A protein surface made largely of loops poses a mixed chemical problem: charged and greasy side chains lie side by side, among backbone groups that need hydrogen-bond partners once water is pushed away. The site here, on bacterial large ribosomal subunit protein bL21, was of this kind, and the binder was an antibody Fv.

Target sequence: MKATIKTQGQQFTVSEGDILTVNRYPNTEAGATVEISEVLATGEGENFRVGTPTLAGAIVSAKILENKRGEKVIVFKKRKRKGMERKRGHRQELSVIKIESIKV

Starting Fv: VH: EVQLVQSGAEVKKPGASVKVSCKASGYTFTEPIDHWVRQAPGQGLEWIGGIVLTLGLIFYRRKFQGRVTMTADTSTSTVYMELSSLRSEDTAVYYCARSEAGGQYYAYWGQGTLVTVSS VL: DVQVTQSPSSLSASVGDRVTITCRSSESITDSNGKNYLSWYLHKPGKAPQLLIYEASNLQSGVPDRFSGSGSGTDFTLTISSLQPEDFATYYCQQTLYTKGTFGQGTKVEIK

Structure prediction before any mutation:
Amino acid sequence: MKATIKTQGQQFTVSEGDILTVNRYPNTEAGATVEISEVLATGEGENFRVGTPTLAGAIVSAKILENKRGEKVIVFKKRKRKGMERKRGHRQELSVIKIESIKV
Amino acid sequence: EVQLVQSGAEVKKPGASVKVSCKASGYTFTEPIDHWVRQAPGQGLEWIGGIVLTLGLIFYRRKFQGRVTMTADTSTSTVYMELSSLRSEDTAVYYCARSEAGGQYYAYWGQGTLVTVSS
Amino acid sequence: DVQVTQSPSSLSASVGDRVTITCRSSESITDSNGKNYLSWYLHKPGKAPQLLIYEASNLQSGVPDRFSGSGSGTDFTLTISSLQPEDFATYYCQQTLYTKGTFGQGTKVEIK
């Protein structure tokens, strides 16, 4: 069983047990469960269902394994302000999640 | 109004491949599902497969798995179906069809492409 | 694997007759919101299939109102209230609960 989901502005095609890194779920901690109701398609082989745009009643449950920041990147904004130079570190906020169940 | 225009008839020998095109006009591919359906002489309608461009998903009927390939070129609003290892029983009229989101019903159909497989 | 079976396989009728065609699916094709994943098509030799009815009972734009559809679950019916000369064709039901749309075997409607 696979599901195509949309969560945190991103689209994934997942199976139960998959581990993926997504944009951070706000106000969550490791061990929390999130329920993803934006299920766009489910199935395997020729037995797919596609939603309009979502499949009513379909839910994908995931467990947050950790919330973390991505690799540090340097954002340099010299040309935006004359006479001001700033070196900034930026890290994307991320959640590592495990797909626990796909319920249709 | 939406029109689906298919490539012309083809005559092929057993073992060859055929690639049928289906060009949509009147709008761009943004949300629909594009299907391929065939009708062999004296037979009913048979679904072959479909492509959901917005999701990047492609589905094939199991009986055609390994012989059919569906592709799309969004810049030309064209969907392709290629069927390989042709047999005489693949002689049929091949239709492209378009369903709205969810794949619930095929509102638009191409004119059909006759593919004849004979030795 | 959803199978759909039409009845009858063929029929003969006169202009003006009421015609009823049934479609039975091997499992329910009605979702939890009550939506029916069943469509009806008309098909004439040398022409593309034409959608008549979608979601079991909704008349497609441009289709005459002598066509109607009903049913839910596993049992569906297409009715032509007063058959016209242009209605002699083969009719197909189709389930689309799954994206692989399954067509019935067809019902040929012939002039008596």

Binder residues are marked HC (heavy chain) or LC (light chain) and numbered sequentially along each chain, not by an antibody scheme. Every structure, and every verdict on whether binding rose, fell or held, came from computation rather than experiment. Each trial modified the baseline, the best design up to that point, and was compared with it.

## Trial 1: LC K100P

Proline replaced LC K100 in CDR-L3. The lysine had lain against target E46, formed a salt bridge with it and hydrogen-bonded to target N47.

Predicted binding was greatly reduced, and the lysine was kept. The mutant could not be placed reliably on the target. Losing the charge pair and constraining the loop backbone were both plausible causes.

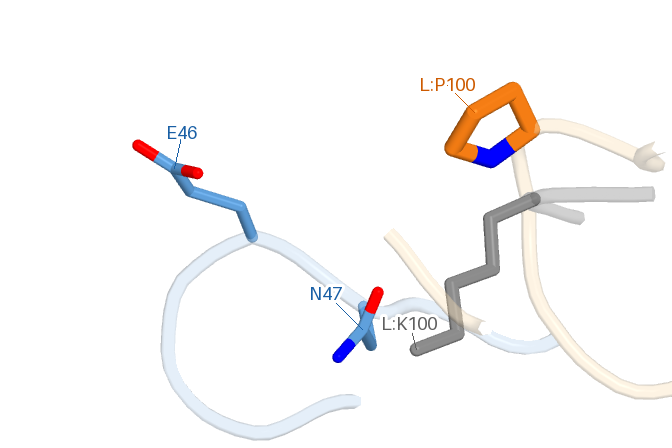
LC K100P beside target E46 and N47, with the old side chain gray, the new one orange and target residues blue. These views use one predicted model apiece and draw its polar contacts as dashes; the discussion ignores those that don't recur across predictions.

## Trial 2: LC L97Y

LC L97, also in CDR-L3, only grazed target R49 and was changed to tyrosine.

The modelled interaction got stronger, making this the baseline. LC Y97 lay against R49 and hydrogen-bonded to it through both backbone and side chain. Tyrosine probably suited the arginine by offering a broad ring together with a polar hydroxyl.

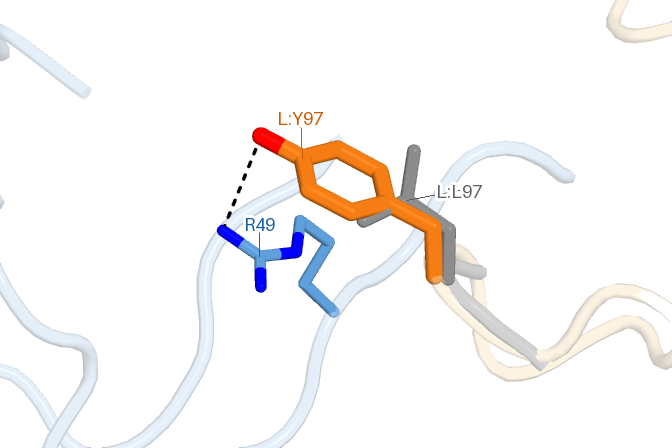
LC L97Y with target R49.

## Trial 3: HC L57M and LC T99V

HC L57 in CDR-H2, in faint contact with target T4, T13 and A41, became methionine. LC T99 in CDR-L3, whose backbone and hydroxyl both hydrogen-bonded to the backbone of target F48, became valine.

The pair was predicted to be advantageous and was carried forward. HC M57 reached F48, while LC V99 kept the backbone pairing and added contact with target V50. HC V52 took over from HC I33 and HC F59 against V50, LC Y98 met F48, and LC K100 lost its bond to target N47. Better nonpolar packing may have explained the gain, though neither mutation could be credited alone.

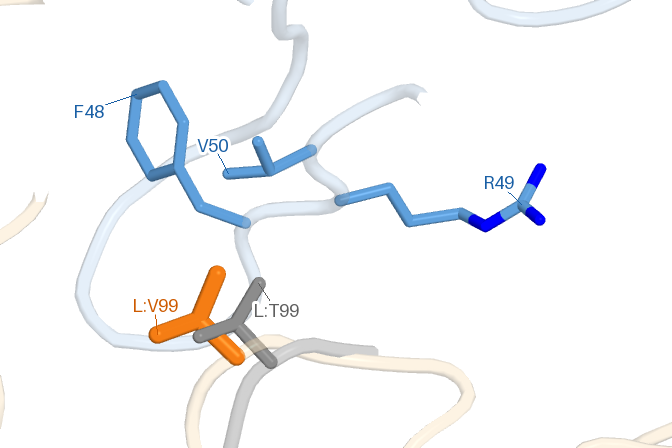
LC T99V with target F48, R49 and V50.

## Trial 4: HC F59T

The ring of HC F59 in CDR-H2 rested on target F48. Threonine took its place.

This design was predicted to bind better and became the baseline. HC T59 still touched F48 and also hydrogen-bonded to the backbone of target G45. Among other shifts, HC Q104 bonded to the backbone of target V50, LC V99 replaced LC Y98 against F48, and HC V52 left V50. A smaller side chain may have let the target loop settle more favorably.

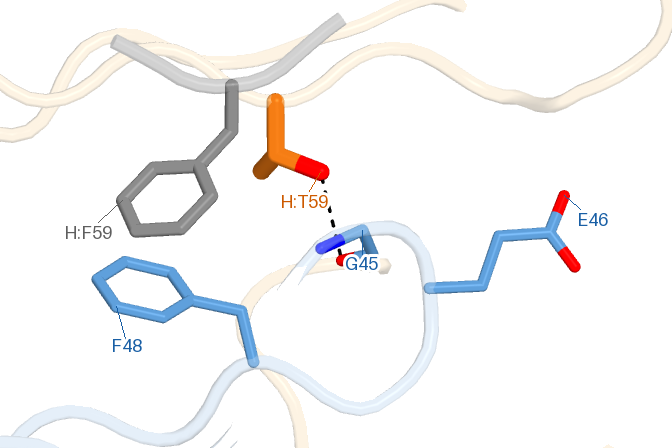
HC F59T with target G45, E46 and F48.

## Trial 5: HC M57L and LC Y97L

Both positions returned to leucine. HC M57 had been in contact with target F48, and LC Y97 had held target R49 through packing and hydrogen bonds.

The predicted effect was negative, so the baseline stood. Each leucine still touched the same partner, but the hydrogen bonds to R49 were gone. That loss fitted trial 2, although the heavy-chain mutation might also have contributed.

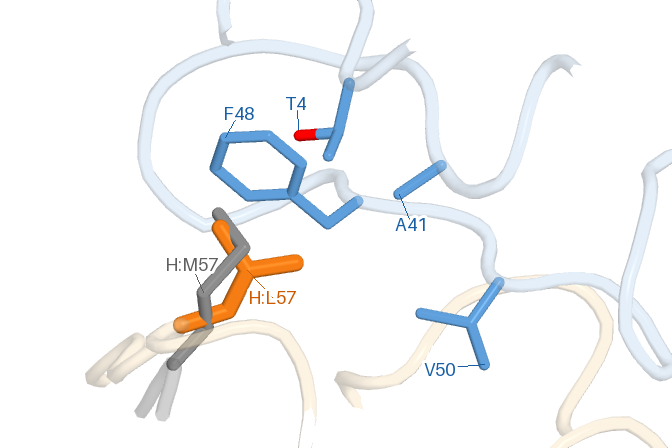
HC M57L with target T4, A41, F48 and V50.

## Trial 6: HC A101R and LC V99T

HC A101 in CDR-H3, which brushed target G51 and T52, became arginine. LC V99, nestled against target F48 and V50, reverted to threonine.

The modelled interaction got weaker, and neither mutation was kept. HC R101 touched target V50 and P53 and bonded to the backbone of G51 and P53. LC T99 traded nonpolar packing for a hydrogen bond to the F48 backbone, and HC T59 lost its bond to target G45. The new polar contacts perhaps failed to repay the lost packing and the cost of shedding water, but the two effects could not be separated.

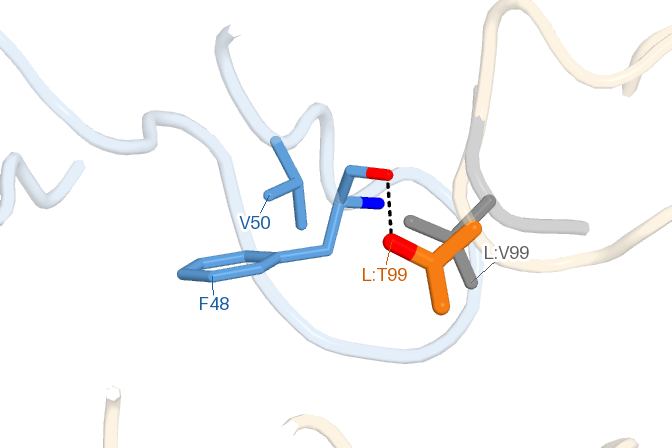
LC V99T with target F48 and V50.

## Trial 7: HC T59V and HC G102I

Valine replaced HC T59, which bonded to the target G45 backbone and touched target F48. Isoleucine replaced HC G102 in CDR-H3, at the fringe of target T52.

Predicted binding was essentially unchanged, and the baseline was retained. HC V59 lay against G45 and F48 without the hydrogen bond, while HC I102 remained marginal. Unless the mutations offset each other, compact shape seemed to matter more than the hydroxyl at HC 59.

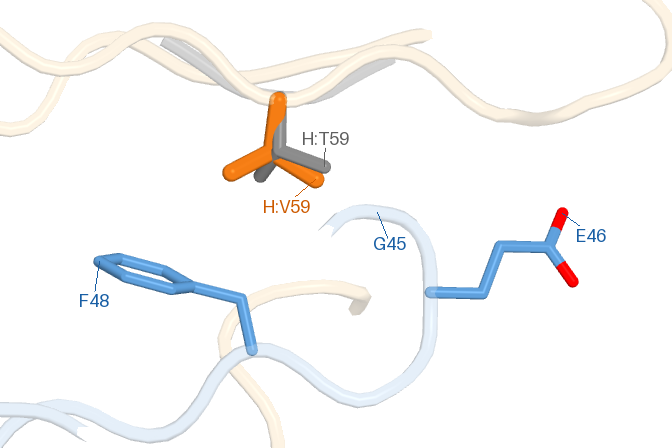
HC T59V with target G45, E46 and F48.

## Trial 8: LC Y97D

LC Y97, packed against and hydrogen-bonded to target R49, was changed to aspartate.

The variant was predicted to bind worse and was dropped. LC D97 formed a salt bridge with R49 in place of the tyrosine's contacts. Opposite charges must give up favorable hydration to pair, which may be why the bridge did not compensate for the ring.

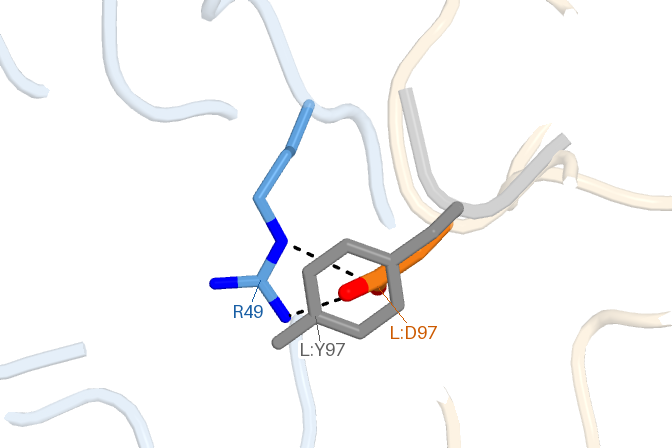
LC Y97D with target R49.

## Trial 9: LC V99A

LC V99 paired its backbone with target F48, and its side chain met both F48 and target V50. It was trimmed to alanine.

This was predicted to be severely damaging, and valine stayed. LC A99 preserved the backbone bond and the F48 contact but no longer reached V50, although HC V52 now did. The valine's branched side chain probably filled space that alanine left open.

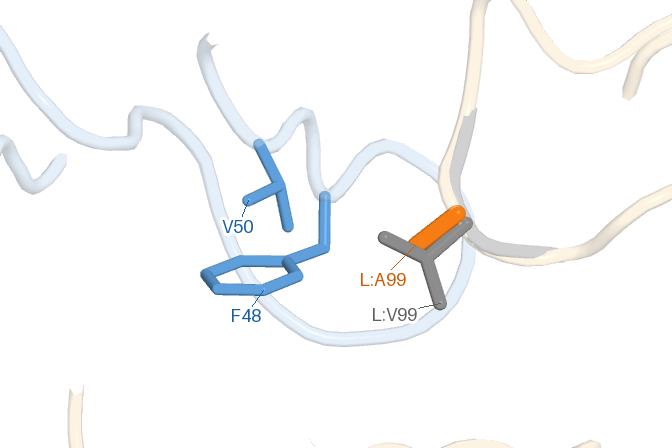
LC V99A with target F48 and V50.

## Trial 10: LC S32A and LC Y37H

In CDR-L1, alanine replaced LC S32, which hydrogen-bonded to the backbone of target A56. Histidine replaced LC Y37, which skimmed target R49.

The pair was predicted to be tolerated, with no clear gain, and was not adopted. LC A32 rested on A56, and LC H37 had no persistent target contact. Neither original interaction appeared essential.

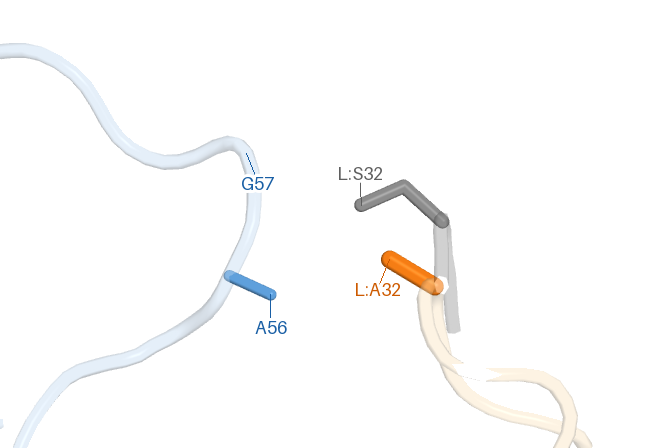
LC S32A with target A56 and G57.

## Trial 11: HC Q104Y and LC S32A

HC Q104 in CDR-H3 became tyrosine, and LC S32 again became alanine. The old side chains had bonded to the target backbone at V50 and A56, respectively.

Predicted binding was reduced, leaving the baseline in place. Both bonds vanished: HC Y104 only grazed target T52, and LC A32 leaned on A56. Trial 10 made the lost glutamine bond the likelier cause, but that mutation was not tested alone.

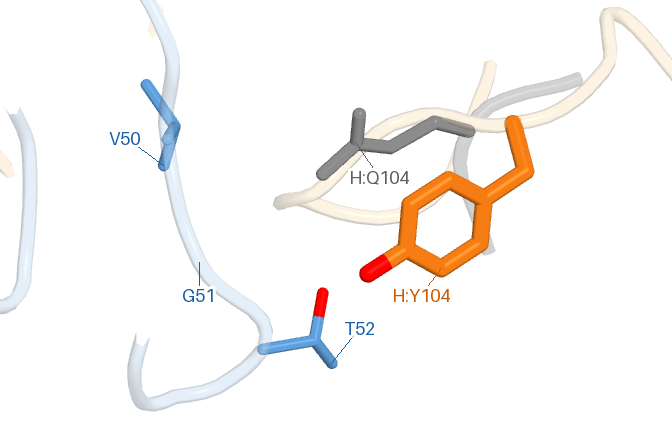
HC Q104Y with target V50, G51 and T52.

## Trial 12: HC P32G and HC S99N

HC P32 in CDR-H1 became glycine, and HC S99 in CDR-H3 became asparagine. Neither old residue touched the target consistently.

The predicted effect was positive, and both mutations entered the baseline. The new residues also made no lasting target contact, though HC V52 returned to target V50. The contacts did not clearly explain the gain; altered loop shape or flexibility was one possibility.

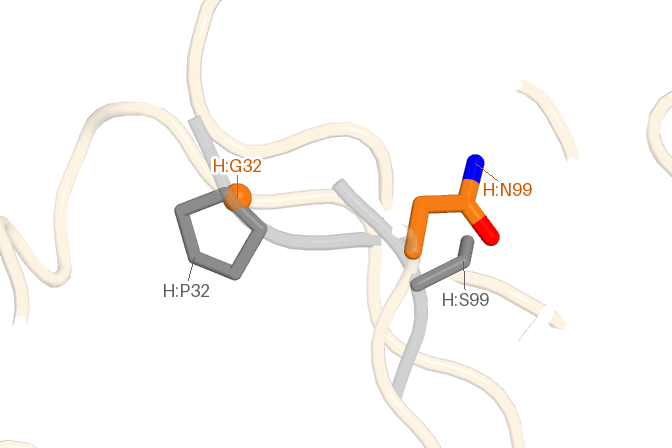
HC P32G and HC S99N, with no target residue near enough to be drawn.

## Trial 13: HC M57L and LC K35I

HC M57, which sat against target F48, was changed to leucine. LC K35 in CDR-L1, in light contact with target T52, was changed to isoleucine.

The modelled interaction got much weaker, and the pair was discarded. Neither new side chain stayed in touch with the target. Unbranched methionine may have reached F48 more dependably than leucine, which had managed it in trial 5, but losing the lysine could also have mattered.

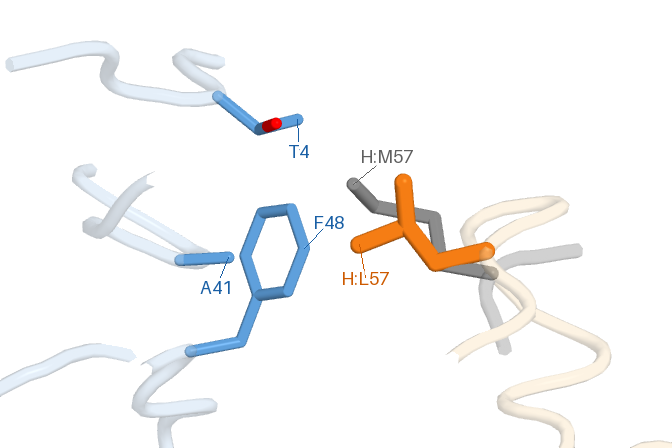
HC M57L with target T4, A41 and F48.

## Trial 14: LC Y97D

Aspartate again replaced LC Y97, now in the baseline from trial 12, where the tyrosine still covered and hydrogen-bonded to target R49.

This design was predicted to bind far worse, and tyrosine remained. The salt bridge formed as before, and LC Y98 gained contact with target F48. In both backgrounds, charge pairing seemed a poor substitute for the tyrosine's fit.

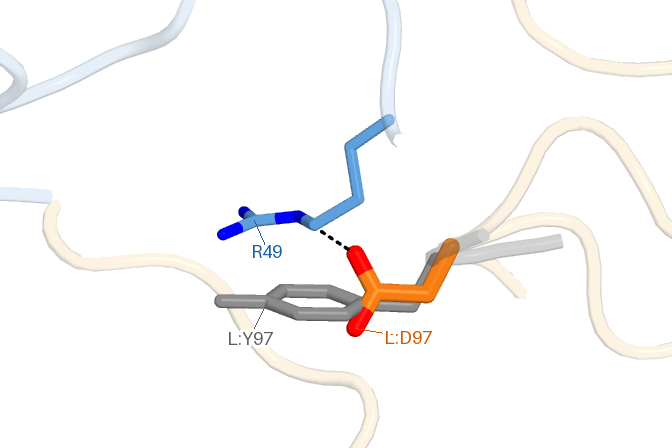
LC Y97D beside target R49.

## Trial 15: LC D31F and LC K35S

In CDR-L1, LC D31 became phenylalanine and LC K35 became serine. They had made only glancing contact with target A56 and T52, respectively.

The predicted effect was strongly negative, so neither was retained. LC F31 touched target R49, G57, A58 and V104, and the binder's pose shifted. The heavy chain gained contacts at target V50 and T52, but HC T59 lost its bond to target G45, and framework residue HC R62 lost its packing and backbone hydrogen bond with target E46. The pair may have won new surface at the expense of the established fit.

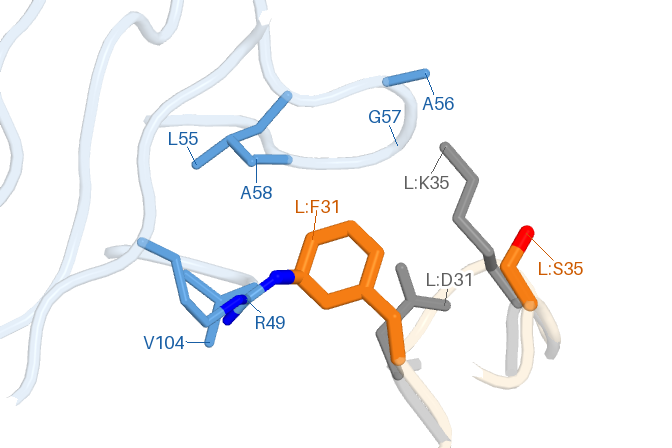
LC D31F and LC K35S, with the old binder laid onto the new pose, near target R49, A56, G57, A58 and V104.

## Trial 16: LC S32A and LC Y98N

Alanine replaced LC S32, which in this baseline bonded to the backbone of target G57. Asparagine replaced LC Y98 in CDR-L3, which lay across target N47 and R49.

Predicted binding fell sharply, and the baseline held. LC N98 kept N47 but lost R49, while LC A32 touched target A56. Packing also disappeared between HC T59 and target F48, and between HC R62 and target E46. The aromatic ring may have supported the wider interface, though its role was not isolated.

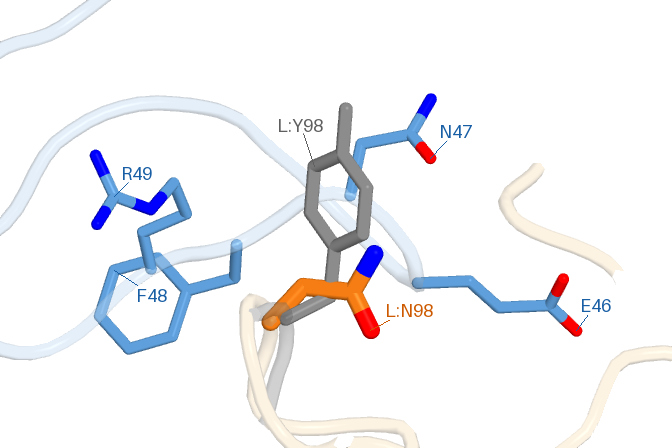
LC Y98N with target E46, N47, F48 and R49.

## The final design and what the site favored

The best design was the baseline from trial 12, predicted to bind far better than the start, with a confidently modelled interface. It carried HC P32G, L57M, F59T and S99N, along with LC L97Y and T99V.

Final Fv: VH: EVQLVQSGAEVKKPGASVKVSCKASGYTFTEGIDHWVRQAPGQGLEWIGGIVLTLGMITYRRKFQGRVTMTADTSTSTVYMELSSLRSEDTAVYYCARNEAGGQYYAYWGQGTLVTVSS VL: DVQVTQSPSSLSASVGDRVTITCRSSESITDSNGKNYLSWYLHKPGKAPQLLIYEASNLQSGVPDRFSGSGSGTDFTLTISSLQPEDFATYYCQQTYYVKGTFGQGTKVEIK

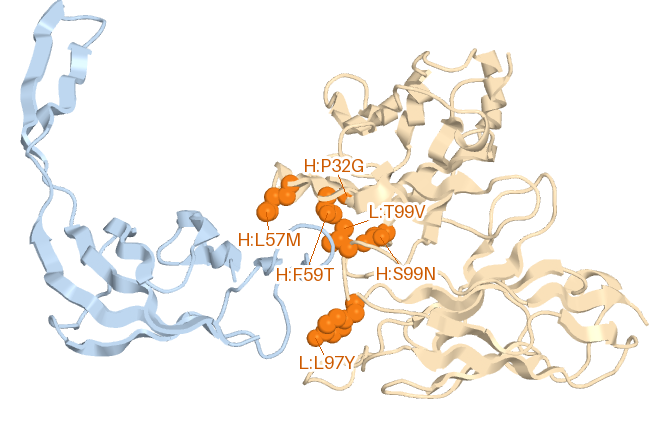
The whole final complex, with the target pale blue, the binder pale orange and side chains that differ from the start as orange spheres.

The predictions favored a binder that followed the target loop from G45 to T52, with CDR-L3 at the center. Tyrosine was preferred at LC 97 for target R49, and valine at LC 99, where the backbone paired with target F48 and the side chain covered F48 and V50. The favored design also kept an aromatic residue at LC 98 over target N47 and R49, and positive charges at LC 100 and HC 62 for target E46.

On the heavy chain, the predictions favored a compact side chain at HC 59 beside target G45 and F48. Evidence from paired mutations alone supported flexible, nonpolar methionine at HC 57, a glutamine at HC 104 to bond with the target backbone, and the combination of HC G32 and HC N99.

The predictions argued against proline at LC 100, aspartate at LC 97 and alanine at LC 99. They also disfavored the pairs that put a bulky residue at HC 101 or LC 31, where new contacts at the edge came with losses along the central target loop.